Tuning a nanobody against an iron-sulfur cluster assembly accessory protein

The target is an iron-sulfur cluster assembly accessory protein from Cytophagales: MFENLHPVTISARAAEEIQKTMKTKNIPAGYGLRVGVKGGGCGGVSLLIGFDKPKNSDLIYTISDIPVLVDKKHTLYVMGKEVDYYEGEDANGFVFVEPINQIPKEPV

The starting nanobody, numbered sequentially rather than by an antibody scheme: QVQLVQSGGGLVQAGGSLRLSCAASVRISSNGHTGWYRQAPGKQRELVADIDGLGFIIYADSGKGRFTISRDNAKNTVYLQMNRLKPEDTAVYYCHADDFGDDGEEAWGQGTQVTVSS

In silico complex, binder last:
């Protein structure tokens, strides 16, 4: 059921930056871009990205030749988010954006 | 066990700048994340910015464009440069380190108050 959904999307701009990192960094073979959740203790949760090895509990799919990993237990936290790349005067970096809410109208 | 020691913070007038530092006792791995969270009175703790061992940087919307996170790997230190501060940035700021792929392994700094007066 969730195998037909991409809980998280990646903008074209963010994909370019991730692909540059994959070319210039020494990413181990078989690693993917994990979209994950941190800070779930007493302060709520935050969304993060990073390269990691796949786990048996991961939902795995590909966007723009980037393997994306989402632990299935985190799916509801990340559902409908998009990884974008912000370019500002002082700093550049990845951001999560809240596009048009992509909460499924027909839950699967 | 990673220990995080914060420095910086304090009182600043709106429009001003502050730089926070967070020194880690050991090297953070390439999968590790070091970042800044903040908690204002009556609010949940929220992400401000994060950087991993490969240099991937994430910003929260509230500080996007005004805050810059950076890492000095030789010193195991992460910095948060905060520019054009607003009264809404008033909070306790916490440094956080975590191994992204290892549940429950995290460390928090002691917290530092940032107060922005109008």
């Amino acid at each position: 059921m969730f195998e037909n959904l991409h809980p998280v999307t990646i903008s074209a701009r963010a994909a370019e930056e991730i692909q540059k990192t994959m070319k210039t960094k020494n990413i181990p073979a078989g690693y993917g871009l994990r979209v994950g959740v941190k800070g779930g203790g007493c302060g709520g949760v935050s969304l993060l990205i990073g390269f990691d090895k796949p786990k048996n509990s991961d939902l795995i799919y590909t966007i723009s030749d980037i393997p994306v990993l989402v632990d299935k237990k985190h799916t509801l936290y990340v559902m409908g988010k998009e990884v974008d790349y912000y370019e500002g005067e002082d700093a550049n970096g990845f951001v999560f954006v809240e596009p048009i809410n992509q909460i499924p109208k027909e839950p699967v | 066990q990673v220990q995080l020691v914060q420095s910086g913070g304090g009182l600043v007038q709106a429009g001003g700048s502050l730089r926070l530092s967070c020194a880690a006792s050991v090297r953070i791995s390439s999968n590790g994340h070091t970042g800044w969270y903040r908690q204002a009175p009556g609010k949940q703790r929220e992400l401000v910015a994060d950087i991993d061992g490969l240099g991937f940087i994430i910003y929260a919307d509230s500080g996007k464009g005004r805050f810059t996170i950076s890492r000095d790997n030789a010193k195991n230190t992460v910095y948060l440069q905060m520019n054009r501060l607003k009264p809404e940035d008033t909070a306790v700021y916490y440094c956080h380190a975590d191994d992204f792929g290892d549940d429950g392994e995290e460390a928090w700094g002691q917290g530092t108050q940032v107060t922005v007066s109008s």

All structures and changes in binding described here come from computation, and none is measured.

1. What happens with H33->Y, in the binder's CDR1 loop, where histidine only grazes target strand residues L48, I49 and G50? The variant is disfavored by the calculation. It has no reliable position on the target, so contacts cannot explain the result, though the larger ring may crowd the strand. The starting design remains the parent sequence, the best so far and the base for the next swap.

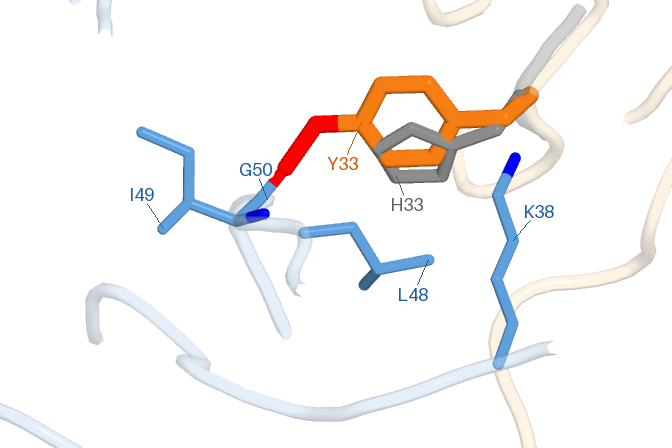
H33->Y near target K38, L48, I49 and G50, with the old side chain gray, the new one orange and target residues blue. Throughout, dashed lines are the polar contacts of just the one model drawn; the text follows the consensus of the predictions, so the two can differ.

2. In CDR3, binder D99 makes only faint contact with target K38, so how does D99->W fare? The answer is a predicted loss, and the aspartate stays. The model cannot place this variant with confidence. Perhaps a bulky ring in place of a small, charged side chain alters the shape of the loop.

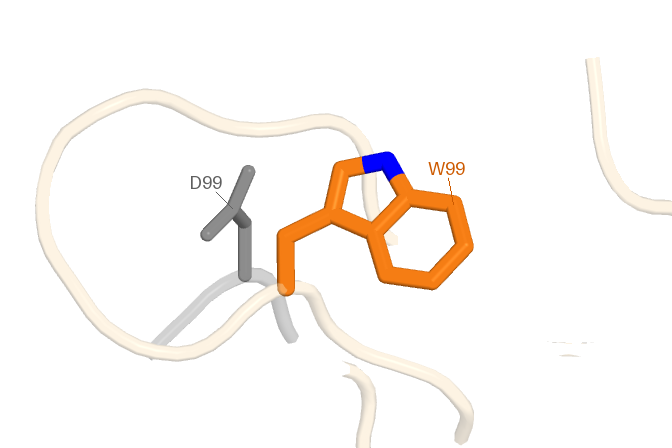
D99->W, with no target residue close enough to be drawn.

3. What does H33->M do, putting a flexible, nonpolar chain where the binder's histidine brushes target L48, I49 and G50? It is computed to be strongly unfavorable and is dropped. No trustworthy complex emerges. One possibility is that histidine's compact, polar ring supports the binding surface in ways its sparse contacts do not reveal.

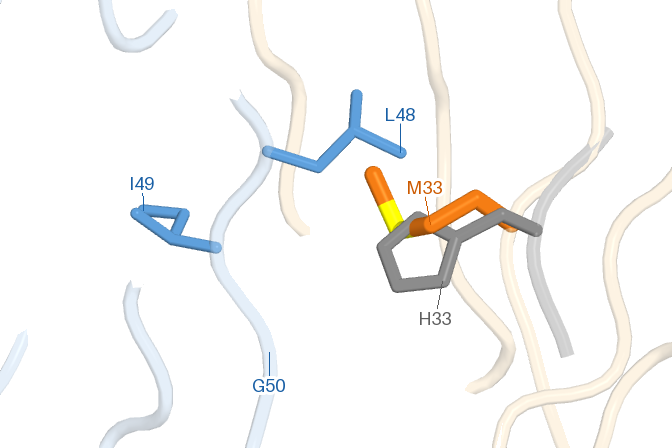
H33->M laid onto the parent's pose, beside target L48, I49 and G50.

4. Binder D103, in CDR3, is just within reach of target K73; does the extra carbon of D103->E matter? The swap is predicted to be neutral, so the parent sequence stands. Glutamate meets target K73 just as lightly, which suggests that keeping the charge while adding length changes little at this edge.

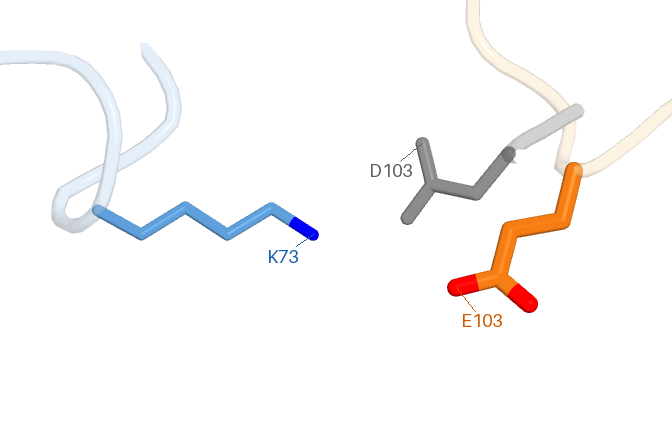
D103->E beside target K73.

5. How about L54->M in CDR2, where the binder's leucine rests against target I27 and F51? By the model, this variant is about as likely to bind as the parent sequence, and it is not kept. Methionine retains target I27 and gains a backbone hydrogen bond to K25, but no longer lies against F51. These changes may cancel.

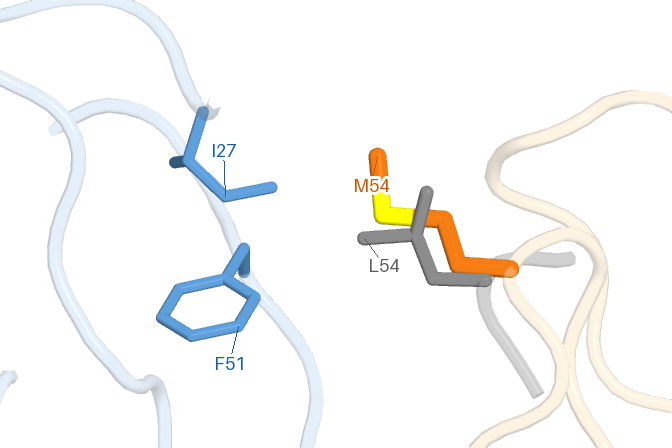
L54->M with target I27 and F51.

6. Would a branched hydrocarbon, H33->I, suit the spot where the binder's histidine skims target L48, I49 and G50? The swap is predicted to be damaging, and histidine stays. Again there is no dependable structure to inspect. Taken with tyrosine and methionine, the result suggests that a greasier side chain is not what this position needs, despite its nonpolar neighbors.

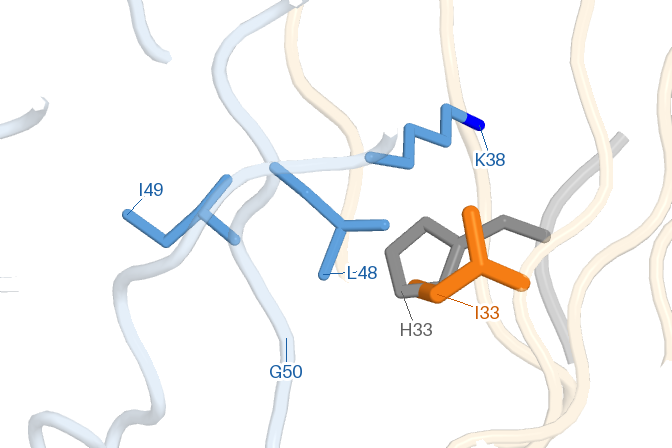
H33->I near target K38, L48, I49 and G50.

7. Binder G101, in CDR3, hardly reaches target D52, so what comes of giving it a side chain with G101->Y? There is no clear predicted gain or loss, and glycine is retained. Tyrosine leans on target D52, while binder Q44 picks up target G43. Added contact need not improve a design, and a ring beside a carboxylate probably offers little.

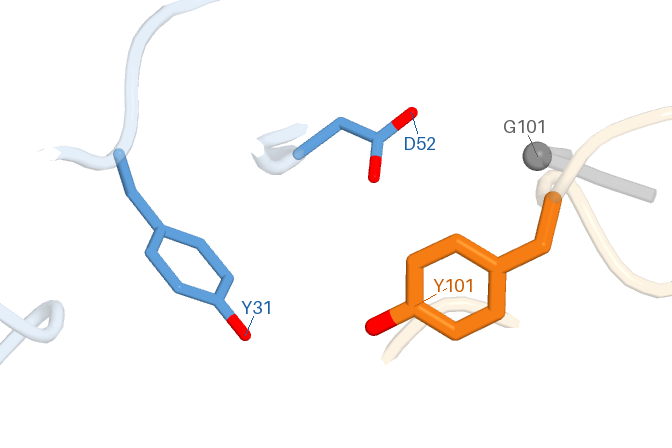
G101->Y with target Y31 and D52.

8. Binder F56, in CDR2, nestles among target T21, L33, I49, F51 and F94; what follows from F56->L? This variant is favored by the calculation and becomes the parent sequence. Leucine keeps target I49, F51 and F94 while giving up T21 and L33, and binder D102 gains a salt bridge to target K55. A smaller side chain that is still hydrophobic may settle more comfortably into this pocket.

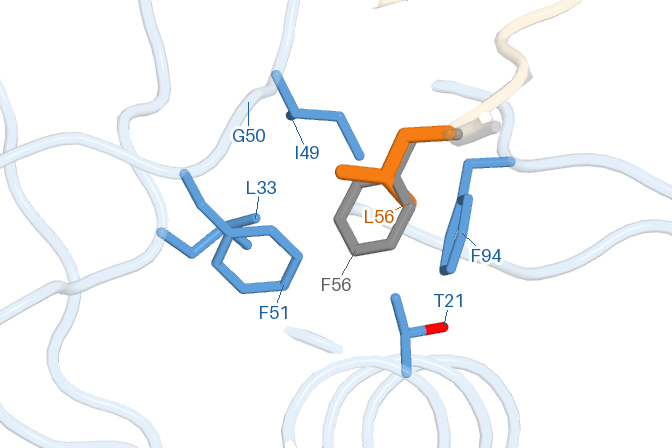
F56->L among target T21, L33, I49, F51 and F94.

9. With L56 now in the binder, what is the effect of H33->E, placing an acid where histidine lightly meets target L48, I49 and G50? The result is a large predicted loss, and the swap is discarded. No convincing bound arrangement is found. A negative charge could be costly beside these uncharged residues, but methionine also fared very poorly, so charge is unlikely to be the whole story.

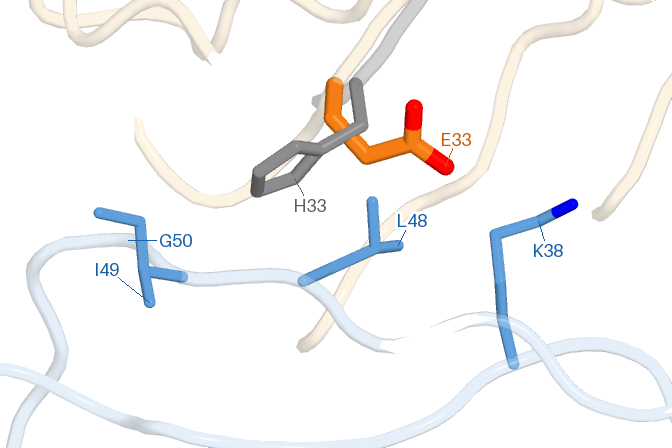
H33->E near target K38, L48, I49 and G50.

10. Does moving a side-chain branch matter, as in I58->L, where the binder's CDR2 isoleucine sits against target L48, I49 and F94? The swap is computed to be favorable and joins the parent sequence. Leucine holds those partners and also reaches target V95 and F96. Elsewhere, binder L54 regains target I27, and the salt bridge from binder D102 to target K55 disappears. Branching farther from the backbone probably fits these hydrophobic strands better.

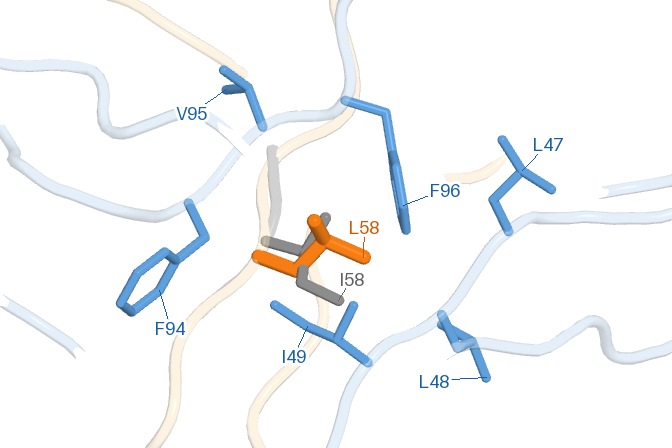
I58->L with target L48, I49, F94, V95 and F96.

11. What if L54->F puts an aromatic ring where the binder's leucine touches target I27 and F51? The variant is more likely to bind, by the model, and is carried forward as the parent sequence. Phenylalanine keeps both partners and adds target P28 and Y31, while binder Q44 comes against target G43. A broad, flat ring seems to cover this patch of proline and aromatic residues better than leucine or methionine can.

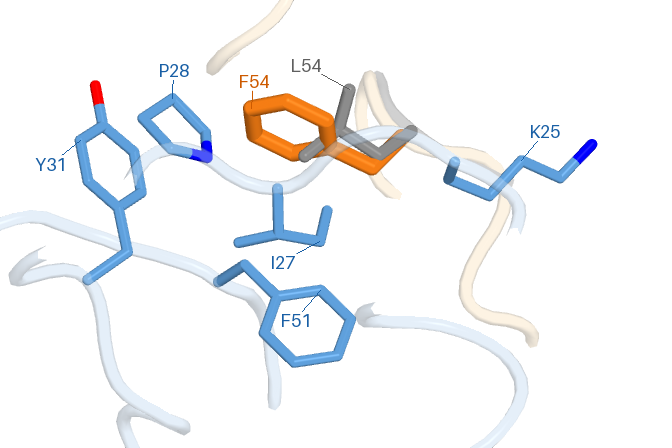
L54->F with target I27, P28, Y31 and F51.

12. Binder F100, in CDR3, now lies against target R34, so what does the larger ring of F100->W bring? It is predicted to be tolerated, without advantage, and phenylalanine stays. Tryptophan spreads across target R34, V35, G36, V37, L48 and I49 and hydrogen bonds to the backbone of V37. These richer contacts do not explain the unchanged outcome.

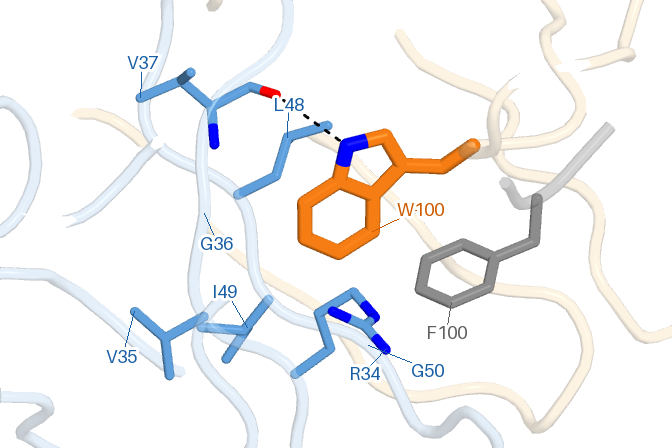
F100->W with target R34, V35, G36, V37, L48 and I49.

13. And how does the same enlargement, F54->W, play out where the binder's phenylalanine covers target I27, P28, Y31 and F51? It is neither favored nor disfavored by the calculation, so the parent sequence keeps F54. Tryptophan touches the same residues, suggesting that a single ring already covers the useful surface.

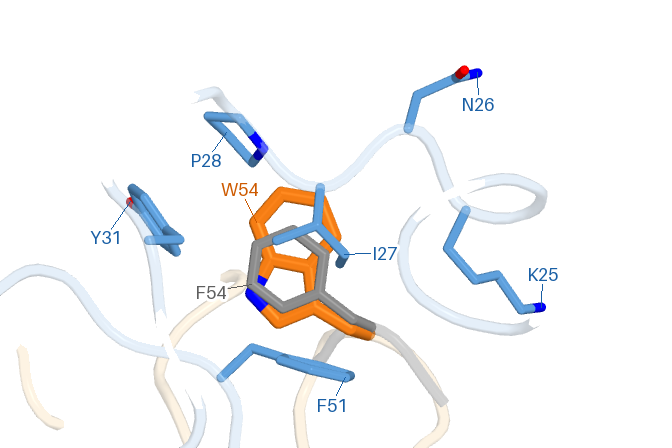
F54->W with target I27, P28, Y31 and F51.

14. Binder D98, in CDR3, lies alongside target K38 and forms a salt bridge with it; what happens with D98->V? The swap is computed to be about neutral and is not adopted. Valine still touches the lysine but loses the charge pairing. Meanwhile, binder Y37 meets target S46, and binder F100 meets target G36 and I49. Those contacts may compensate, or the salt bridge may be worth little in competition with water.

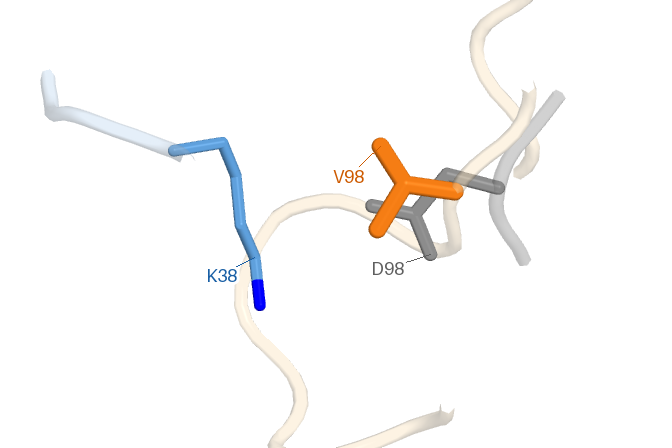
D98->V beside target K38.

15. How does the long, amine-tipped chain of L56->K do where the binder's leucine tucks against target I49, F51 and F94? It is predicted to be severely damaging, and leucine remains. The model settles on no reliable complex. The likely cause is that lysine must shed water to bring its charge into a pocket that accepts nonpolar leucine and phenylalanine.

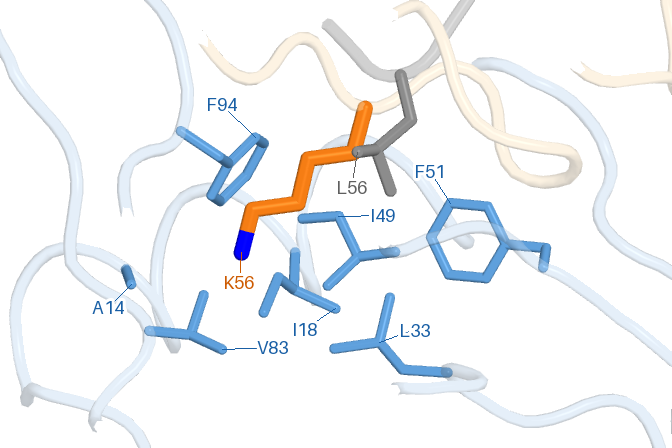
L56->K laid onto the parent's pose, among target residues including L33, I49, F51 and F94.

16. Binder H33 now only brushes target I49 and G50, so what does a positive charge, H33->K, do there? This variant is less likely to bind, by the model, and is set aside. Lysine rests on target L48 and hydrogen bonds to the backbone of target I49, but binder L47 loses its contact with target S46. As with the other replacements here, the swap may disturb a local fit that histidine supports.

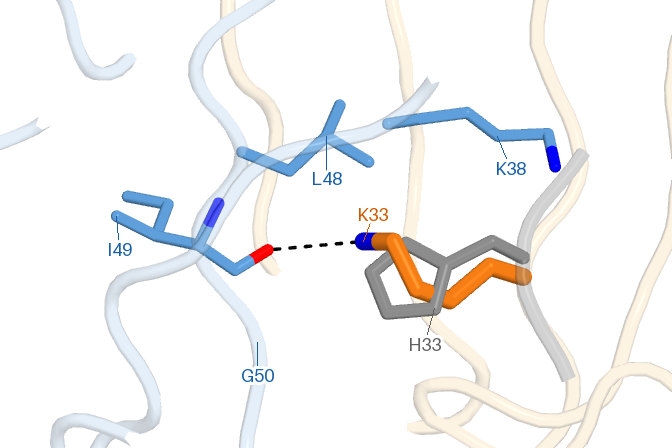
H33->K near target K38, L48, I49 and G50.

The best design overall carries L54->F + F56->L + I58->L, a large predicted gain over the start, and its interface is modelled with confidence: QVQLVQSGGGLVQAGGSLRLSCAASVRISSNGHTGWYRQAPGKQRELVADIDGFGLILYADSGKGRFTISRDNAKNTVYLQMNRLKPEDTAVYYCHADDFGDDGEEAWGQGTQVTVSS

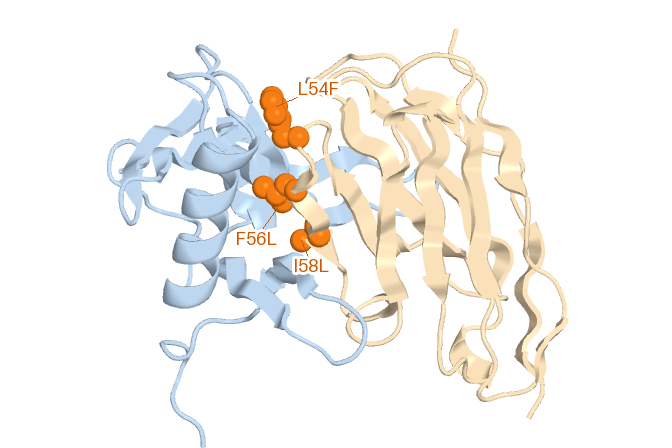
The whole final complex, with the target pale blue, the binder pale orange and the side chains from L54->F + F56->L + I58->L as orange spheres.

Against this target, the predictions favor a well-shaped hydrophobic face on CDR2. Binder position 54 does best with an aromatic ring over target I27, P28, Y31 and F51. At binder position 56, leucine is preferred to phenylalanine against target I49, F51 and F94, and at 58 it is preferred to isoleucine across target L48, I49 and F94 to F96.

Around that core, the modelled interface pairs the backbones of binder I57 and Y59 with target F94, and binder D52 hydrogen bonds to the backbone of target F51. Binder F100 rests on target R34. Salt bridges join binder R84 to target D90 and binder D98 to target K38, though the latter appears dispensable.

The calculations argue against lysine at binder position 56, tryptophan at 99 and every replacement tried for H33, light as its contacts are. They also give no reward for extra bulk at binder positions 100 and 101, or for going beyond phenylalanine at 54. What they favor is a close nonpolar fit in CDR2, with H33 left in place.